The target is an HPr domain-containing protein from Eubacteriales, possibly a single domain of it: MHKLKICFRQPEDITEFVDIVNQFEYDVDLKSGKNIVDAKSLLGVIAISKADGVELVIHSDECQELLDRLQSYARDRKIA

The starting binder is a nanobody (VHH) of 112 residues: EVQLVESGGGLVQAGGSLRLSCVASGIIDDSNPMAWYRQPPGNERDWVATIHYGKTLYADSVKGRFTVSRDNAKNTLYLQMNSLEPEDTATYYCWDFGQDIWGQGTLVTVSS

The site on the target centres on a nonpolar helical surface formed by Leu43, Ile46 and Ala47, together with Pro11 and Ile14. It is bordered by Asn35 on a strand and by the loop from Lys50 to Asp52. Numbering is sequential along each chain and follows no antibody scheme. All structures and binding effects described here are computed, not measured.

The binder meets this site with its framework as well as its CDR loops. Its Pro33, His52 and Leu57 gather around target Leu43, while its Trp47 and Thr50 rest on target Ala47. In CDR3, Trp95 and Phe97 cover target Ile46, and Asp100 pairs with target Lys50. Framework Tyr37 and Arg45 form hydrogen bonds to the target's backbone.

The first candidate, H52E, is annotated as affinity-enhancing in the prediction. In CDR2, the glutamate lies against target Leu43 just as the histidine does. The substitution trades a ring for a flexible, negatively charged chain, but the contacts do not reveal why that helps. This candidate becomes the parent sequence, on which further substitutions are made and against which they are judged.

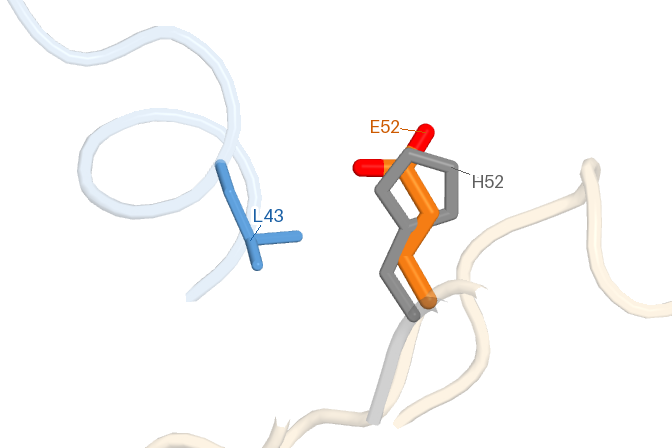
H52E beside target Leu43, with the old side chain in gray, the new one in orange and the target in blue. Only one of the repeated predictions is pictured each time, with dashes for its possible hydrogen bonds; some don't hold up in repeat predictions, and the text doesn't count them.

Given T50P+W95D+D100L, the candidate is expected to fall far short of the parent sequence in binding. It cannot be placed reliably on the target. In the parent, binder Trp95 lies against target Ile46 and Lys50, and binder Asp100 forms a salt bridge with that lysine. Losing both the aromatic surface and the ion pair is plausibly costly, and proline may also distort the start of CDR2.

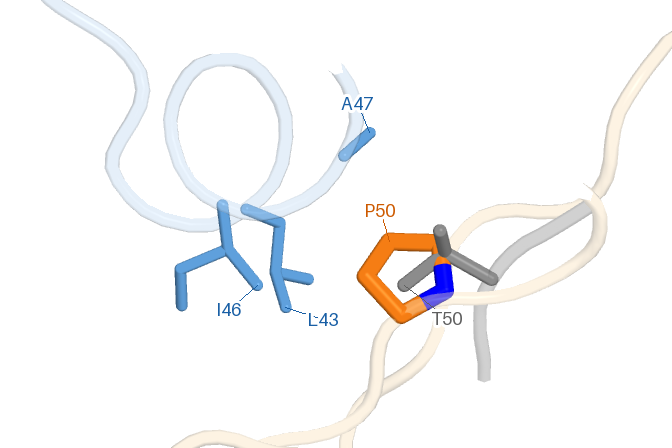
T50P with target Leu43, Ile46 and Ala47.

D100E is flagged for a large predicted loss of affinity. The charge is conserved, yet binder Glu100 makes no salt bridge to target Lys50 and only grazes target Pro11. Binder Phe97 picks up contact with the lysine, but binder Pro33, Trp47 and Trp95 lose target Leu43, Ile48 and Ile46, respectively. One extra methylene apparently misplaces the carboxylate and unsettles the wider interface.

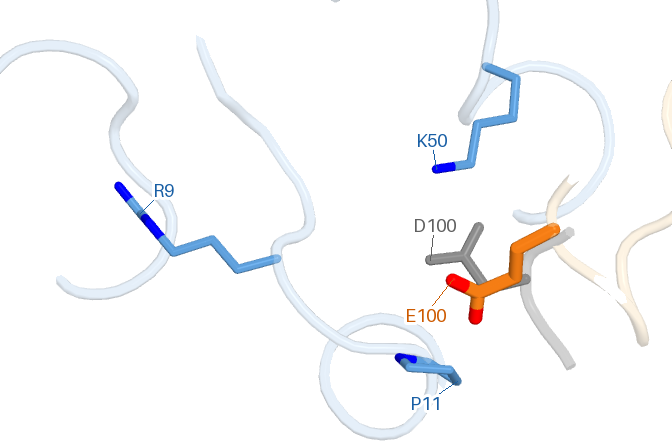
D100E with target Arg9, Pro11 and Lys50.

Candidate F97A+D100W is modelled as affinity-lowering. Binder Trp100 spreads over target Arg9, Gln10, Pro11, Ile14 and Lys50, but cannot form the salt bridge. Binder Ala97 scarcely reaches target Ile46, where the phenyl ring covered Pro11, Ile14 and Ile46, and the binder's Pro33 and Trp95 also lose packing. The new indole surface seems not to repay these losses.

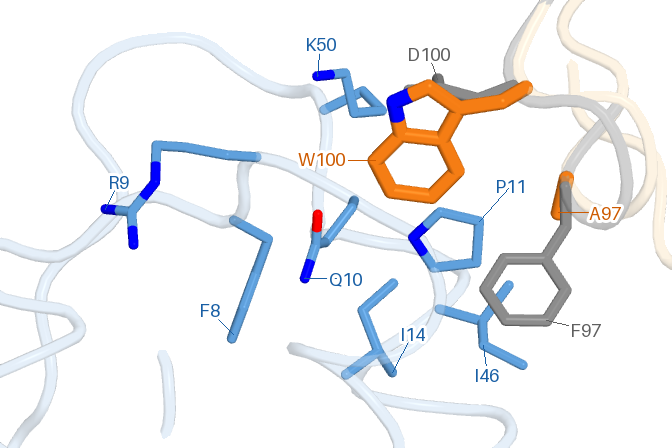
F97A+D100W with target residues including Arg9, Pro11, Ile14, Ile46 and Lys50.

With A59G+F97Y, the candidate is expected to surpass the parent sequence in binding. Binder Tyr97 keeps the ring against target Pro11, Ile14 and Ile46 and adds a hydrogen bond to the Pro11 backbone. CDR2 position 59 remains at the fringe of target Asn35, while binder Asp46 gains a hydrogen bond to that asparagine and binder Trp47 loses target Ile48. A polar anchor added to intact packing is an attractive explanation, although the two substitutions are not tested separately. Both pass into the parent sequence.

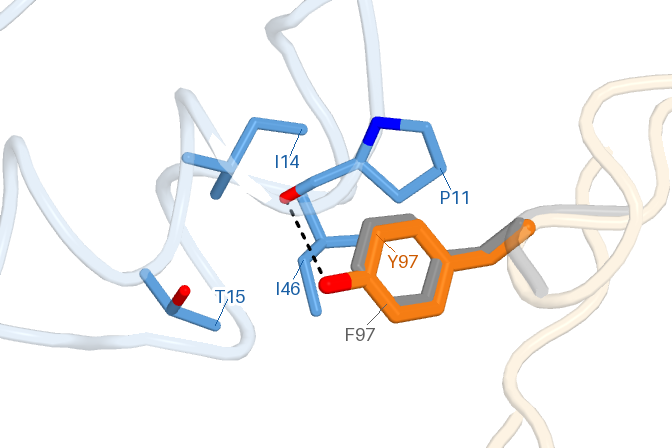
F97Y with target Pro11, Ile14, Thr15 and Ile46.

T50R+E52D+D100G is flagged for a large computed loss of affinity. No dependable complex emerges, so only the parent's contacts offer clues. Arginine may be too bulky where binder Thr50 meets target Ala47, aspartate shortens the reach toward target Leu43, and glycine deletes the charged partner of target Lys50.

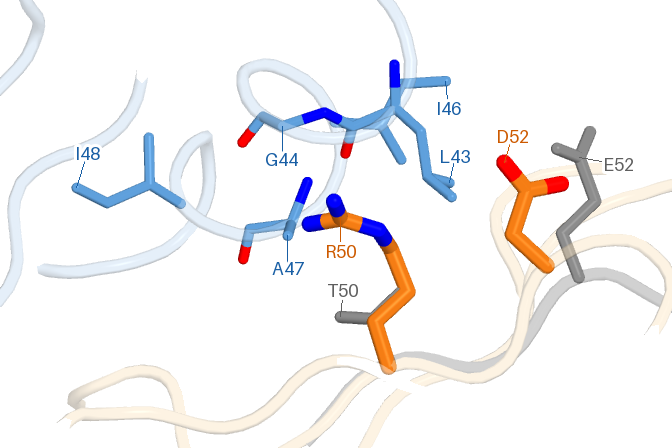
T50R and E52D, laid onto the parent's pose, with target Leu43, Gly44, Ile46, Ala47 and Ile48.

Candidate K55R+L57G+Y97P is predicted to be strongly affinity-lowering, and its placement is uncertain. Binder Lys55 and Leu57 both touch target Leu43 in the parent, and glycine strips away part of that cover. Proline at binder position 97 removes the aromatic ring and its hydroxyl, and may also bend CDR3.

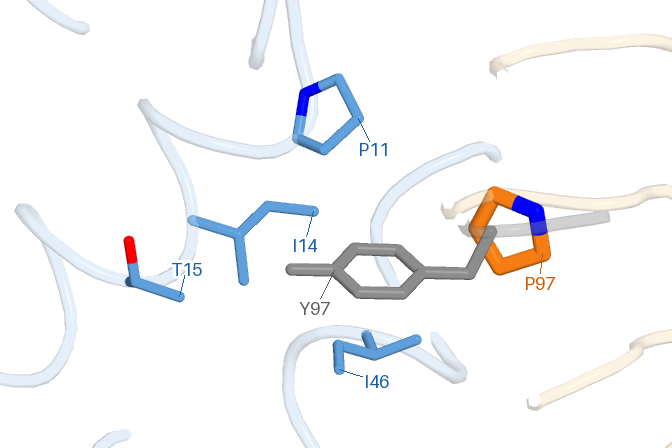
Y97P, superimposed on the parent's pose, with target Pro11, Ile14, Thr15 and Ile46.

Given T50D+L57S, binding is expected to be far weaker than that of the parent sequence. The model settles on no clear binding mode. Both substitutions make CDR2 more polar where it faces target Ala47 and Leu43, whose hydrocarbon side chains probably cannot compensate a carboxylate or hydroxyl for the water lost on burial.

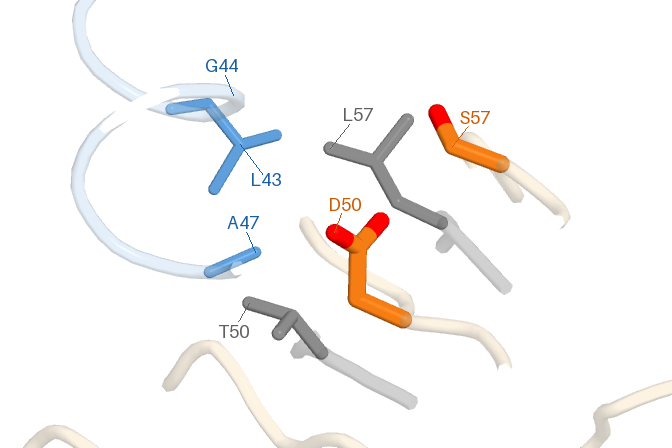
T50D+L57S with target Leu43, Gly44 and Ala47.

The flag on T50P+G59D+W95Q is a steep predicted drop in affinity. Without a trustworthy structure, the cause cannot be assigned. Glutamine lacks the broad face that binder Trp95 presents to target Ile46 and Lys50, while adding a proline and removing a glycine both restrict the CDR2 backbone.

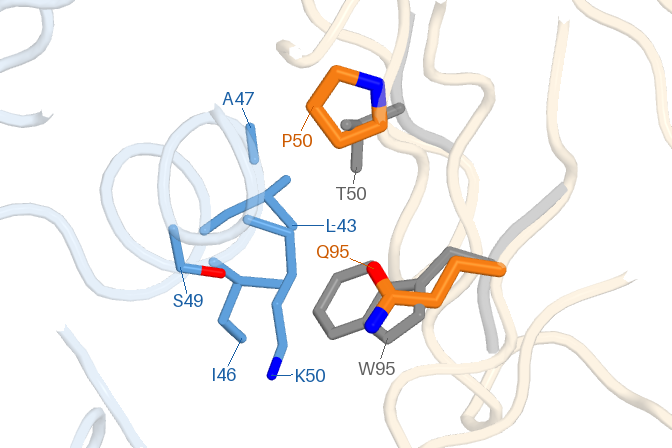
T50P and W95Q, laid onto the parent's pose, with target Leu43, Ile46, Ala47, Ser49 and Lys50.

Candidate E52Q+K55S+G59N is annotated as affinity-lowering in the model. Binder Gln52 still meets target Leu43, but the short Ser55 hardly reaches it. Binder Asn59 remains marginal to target Asn35, and its neighbour Asp60 loses a backbone hydrogen bond to that residue. These losses, perhaps with the altered charges, appear to outweigh a hydrogen bond gained from binder Tyr37 to the backbone of target Ser49 and renewed contact between binder Trp47 and target Ile48.

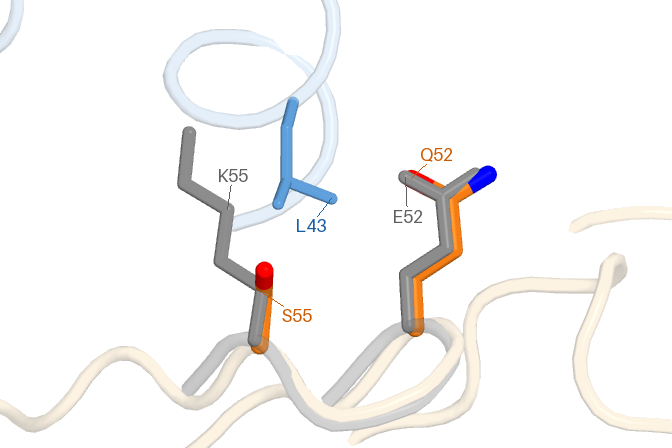
E52Q and K55S beside target Leu43.

With T50S+Y97V+D100P, the candidate is expected to bind far less well than the parent sequence. Its position on the target is unresolved. Valine is probably too small to span target Pro11, Ile14 and Ile46 as tyrosine does, and proline offers target Lys50 no charge. Serine also removes a methyl group near target Ala47.

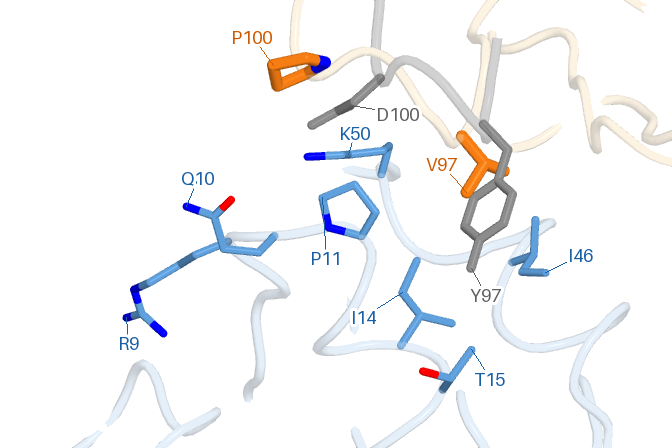
Y97V and D100P with target residues including Pro11, Ile14, Ile46 and Lys50.

N32D+G54D+G98M is flagged for a predicted gain in affinity. Binder positions 32 in CDR1 and 54 in CDR2 make no persistent contact before or after, and position 98 in CDR3 only brushes target Pro11 either way. The contacts therefore do not explain the gain, though added negative charge or less flexible loops might contribute. All three substitutions join the parent sequence.

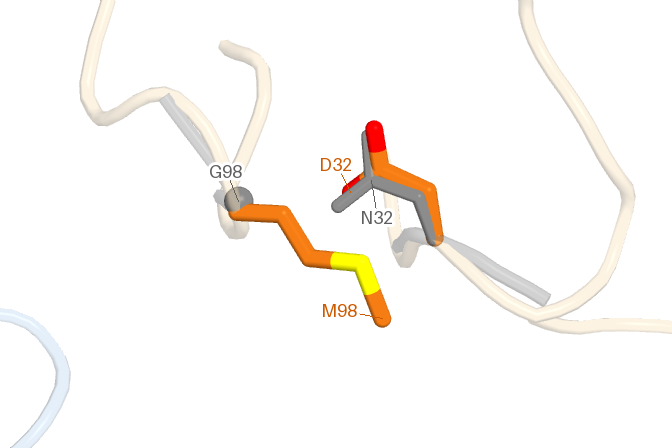
G98M and N32D, with no target residue near enough to be drawn.

Candidate E52R+L57R is modelled as strongly affinity-lowering. It yields no credible docked arrangement. Two long, positively charged side chains replace the CDR2 residues that lie against target Leu43, and they may crowd this nonpolar patch or repel each other and binder Lys55.

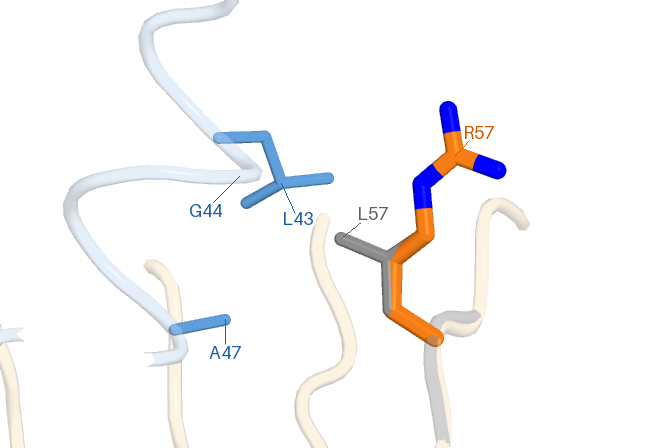
L57R, superimposed on the parent's pose, with target Leu43, Gly44 and Ala47.

Given P33S+L57I+D100H, the candidate is expected to fall far below the parent sequence in binding. Its contacts cannot be read with confidence. Serine replaces the CDR1 proline ring that rests on target Leu43 and Ile46, and histidine removes the negative charge facing target Lys50. Either looks more disruptive chemically than exchanging leucine for its isomer.

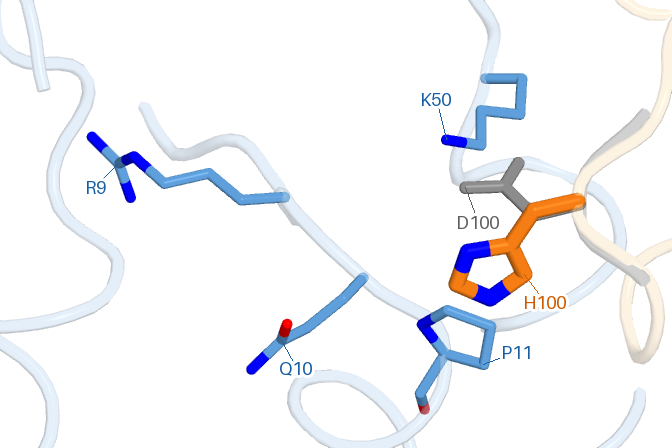
D100H, laid onto the parent's pose, with target Arg9, Gln10, Pro11 and Lys50.

L57I alone is flagged as making little difference to predicted affinity. Binder Ile57 retains target Leu43 and also reaches target Ala47, without evident benefit. The position seems to accept either branched hydrocarbon, which points to the other substitutions as the source of the preceding loss. The parent sequence keeps its leucine.

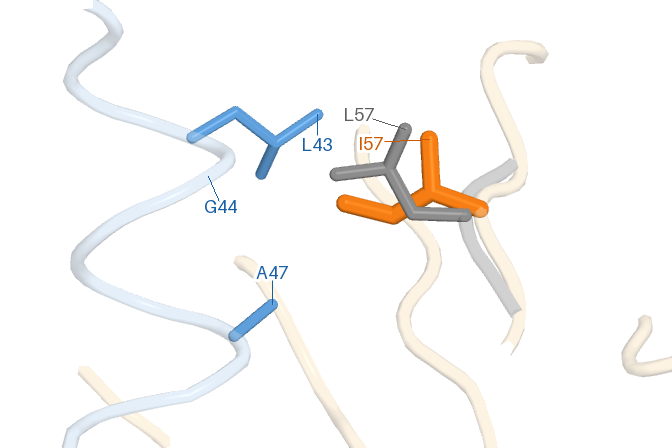
L57I with target Leu43, Gly44 and Ala47.

Candidate T56R is annotated as affinity-preserving in the prediction. Neither threonine nor arginine at this CDR2 position holds a lasting contact with the target, which probably explains why so large a change is tolerated. It is not carried forward.

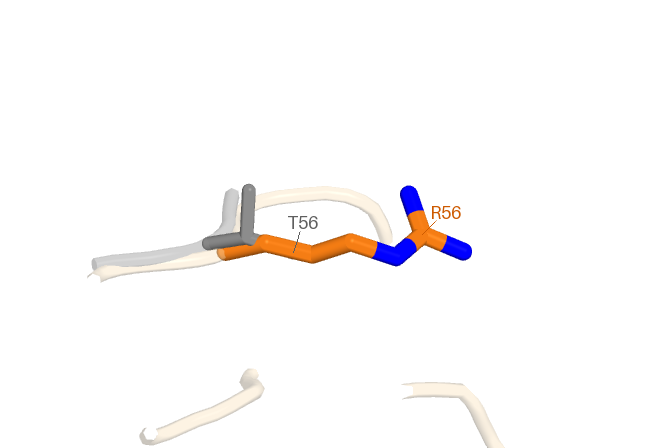
T56R, with no target residue close enough to appear.

With T50L+G59W+D100Q, the candidate is expected to trail the parent sequence in binding by a wide margin. No well-defined complex is obtained. Leucine and tryptophan add bulk near target Ala47 and Asn35, respectively, which may hold the surfaces apart, and neutral glutamine cannot sustain the salt bridge to target Lys50.

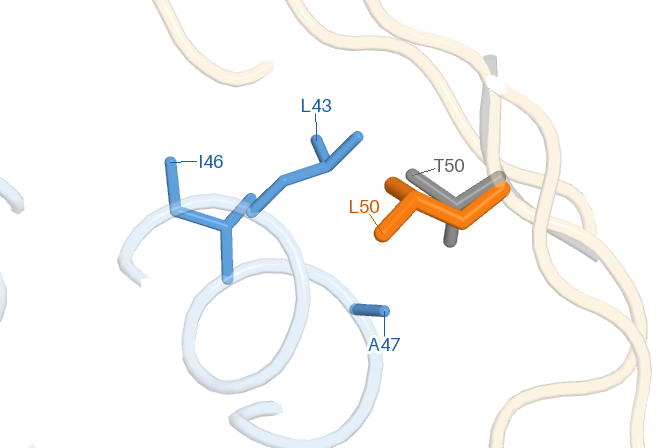
T50L, superimposed on the parent's pose, with target Leu43, Ile46 and Ala47.

The flag on T50L+G59A+Y97K is a large predicted loss of affinity. Binder Leu50 extends its reach from target Ala47 to Leu43 and Ile46, and binder Ala59 stays peripheral to target Asn35. Binder Lys97, however, keeps only target Ile46, giving up Pro11, Ile14 and the backbone hydrogen bond. Binder Pro33 loses target Leu43, binder Asp100 loses target Pro11, and the framework hydrogen bonds around target Asn35 rearrange. The extra leucine contacts seem not to offset the missing ring, and may themselves displace neighbours.

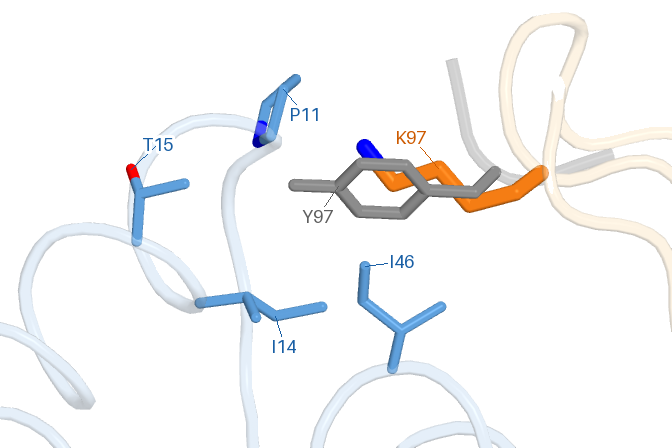
Y97K with target Pro11, Ile14, Thr15 and Ile46.

Candidate L57W+W95F+D100E is computed to be strongly affinity-lowering, with no reliable orientation on the target. It includes D100E, already damaging on its own in an earlier parent. The larger side chain beside target Leu43 and the smaller ring against target Ile46 and Lys50 may add to the loss, but their shares are unknown.

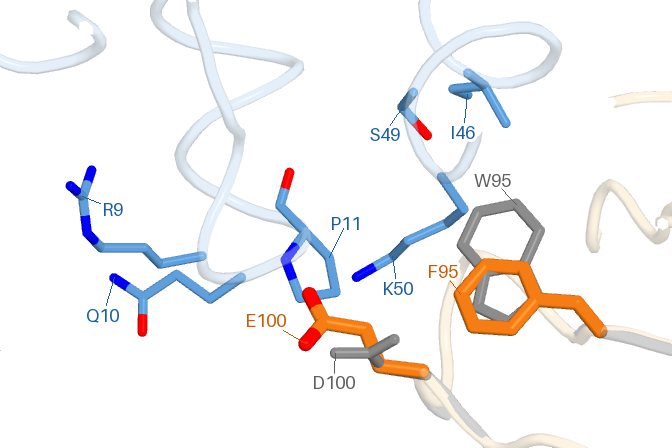
D100E and W95F, laid onto the parent's pose, with target residues including Pro11, Ile46, Ser49 and Lys50.

The best design overall carries N32D+H52E+G54D+A59G+F97Y+G98M. Its interface is modelled with confidence, and it is predicted to bind far better than the starting nanobody.

Its sequence is: EVQLVESGGGLVQAGGSLRLSCVASGIIDDSDPMAWYRQPPGNERDWVATIEYDKTLYGDSVKGRFTVSRDNAKNTLYLQMNSLEPEDTATYYCWDYMQDIWGQGTLVTVSS

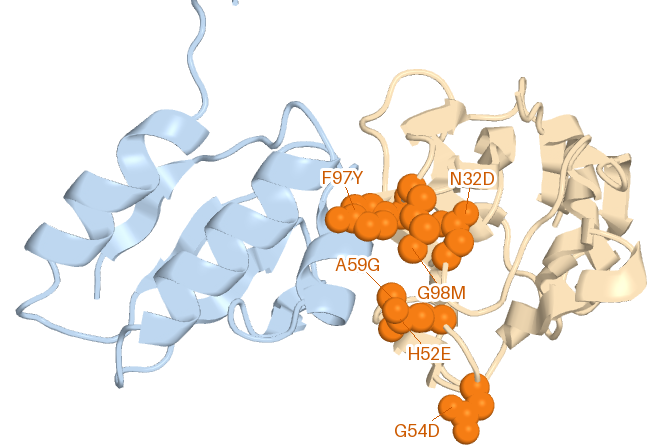
The whole final complex, with the target in pale blue, the binder in pale orange and the side chains that differ from the start as orange spheres.

Against this target, the predictions favor a binder that covers the nonpolar helical surface and secures its edges with well-placed polar groups. In CDR3, they favor an aromatic ring at position 97 over target Pro11, Ile14 and Ile46, with tyrosine adding a hydrogen bond to the backbone. They also favor aspartate at binder position 100 opposite target Lys50, where even glutamate is a poor replacement. Binder Trp95 and Trp102 lie against the same lysine, and framework Tyr37, Arg45 and Trp47 support the interface, although no framework position is varied.

Around target Leu43 and Ala47, the preferred binder has Pro33, a compact Thr50, glutamate over histidine at 52, Lys55, and leucine or isoleucine at 57. Its Gly59, Asp32, Asp54 and Met98 are supported only as parts of combined changes. Every candidate that replaces binder Thr50 or Trp95 fares far worse, though always alongside other substitutions. With that caution, the predictions argue against removing the CDR3 aromatics, disturbing the salt bridge, or putting proline, charge or much greater bulk at binder position 50, and against glycine or polar side chains at 57.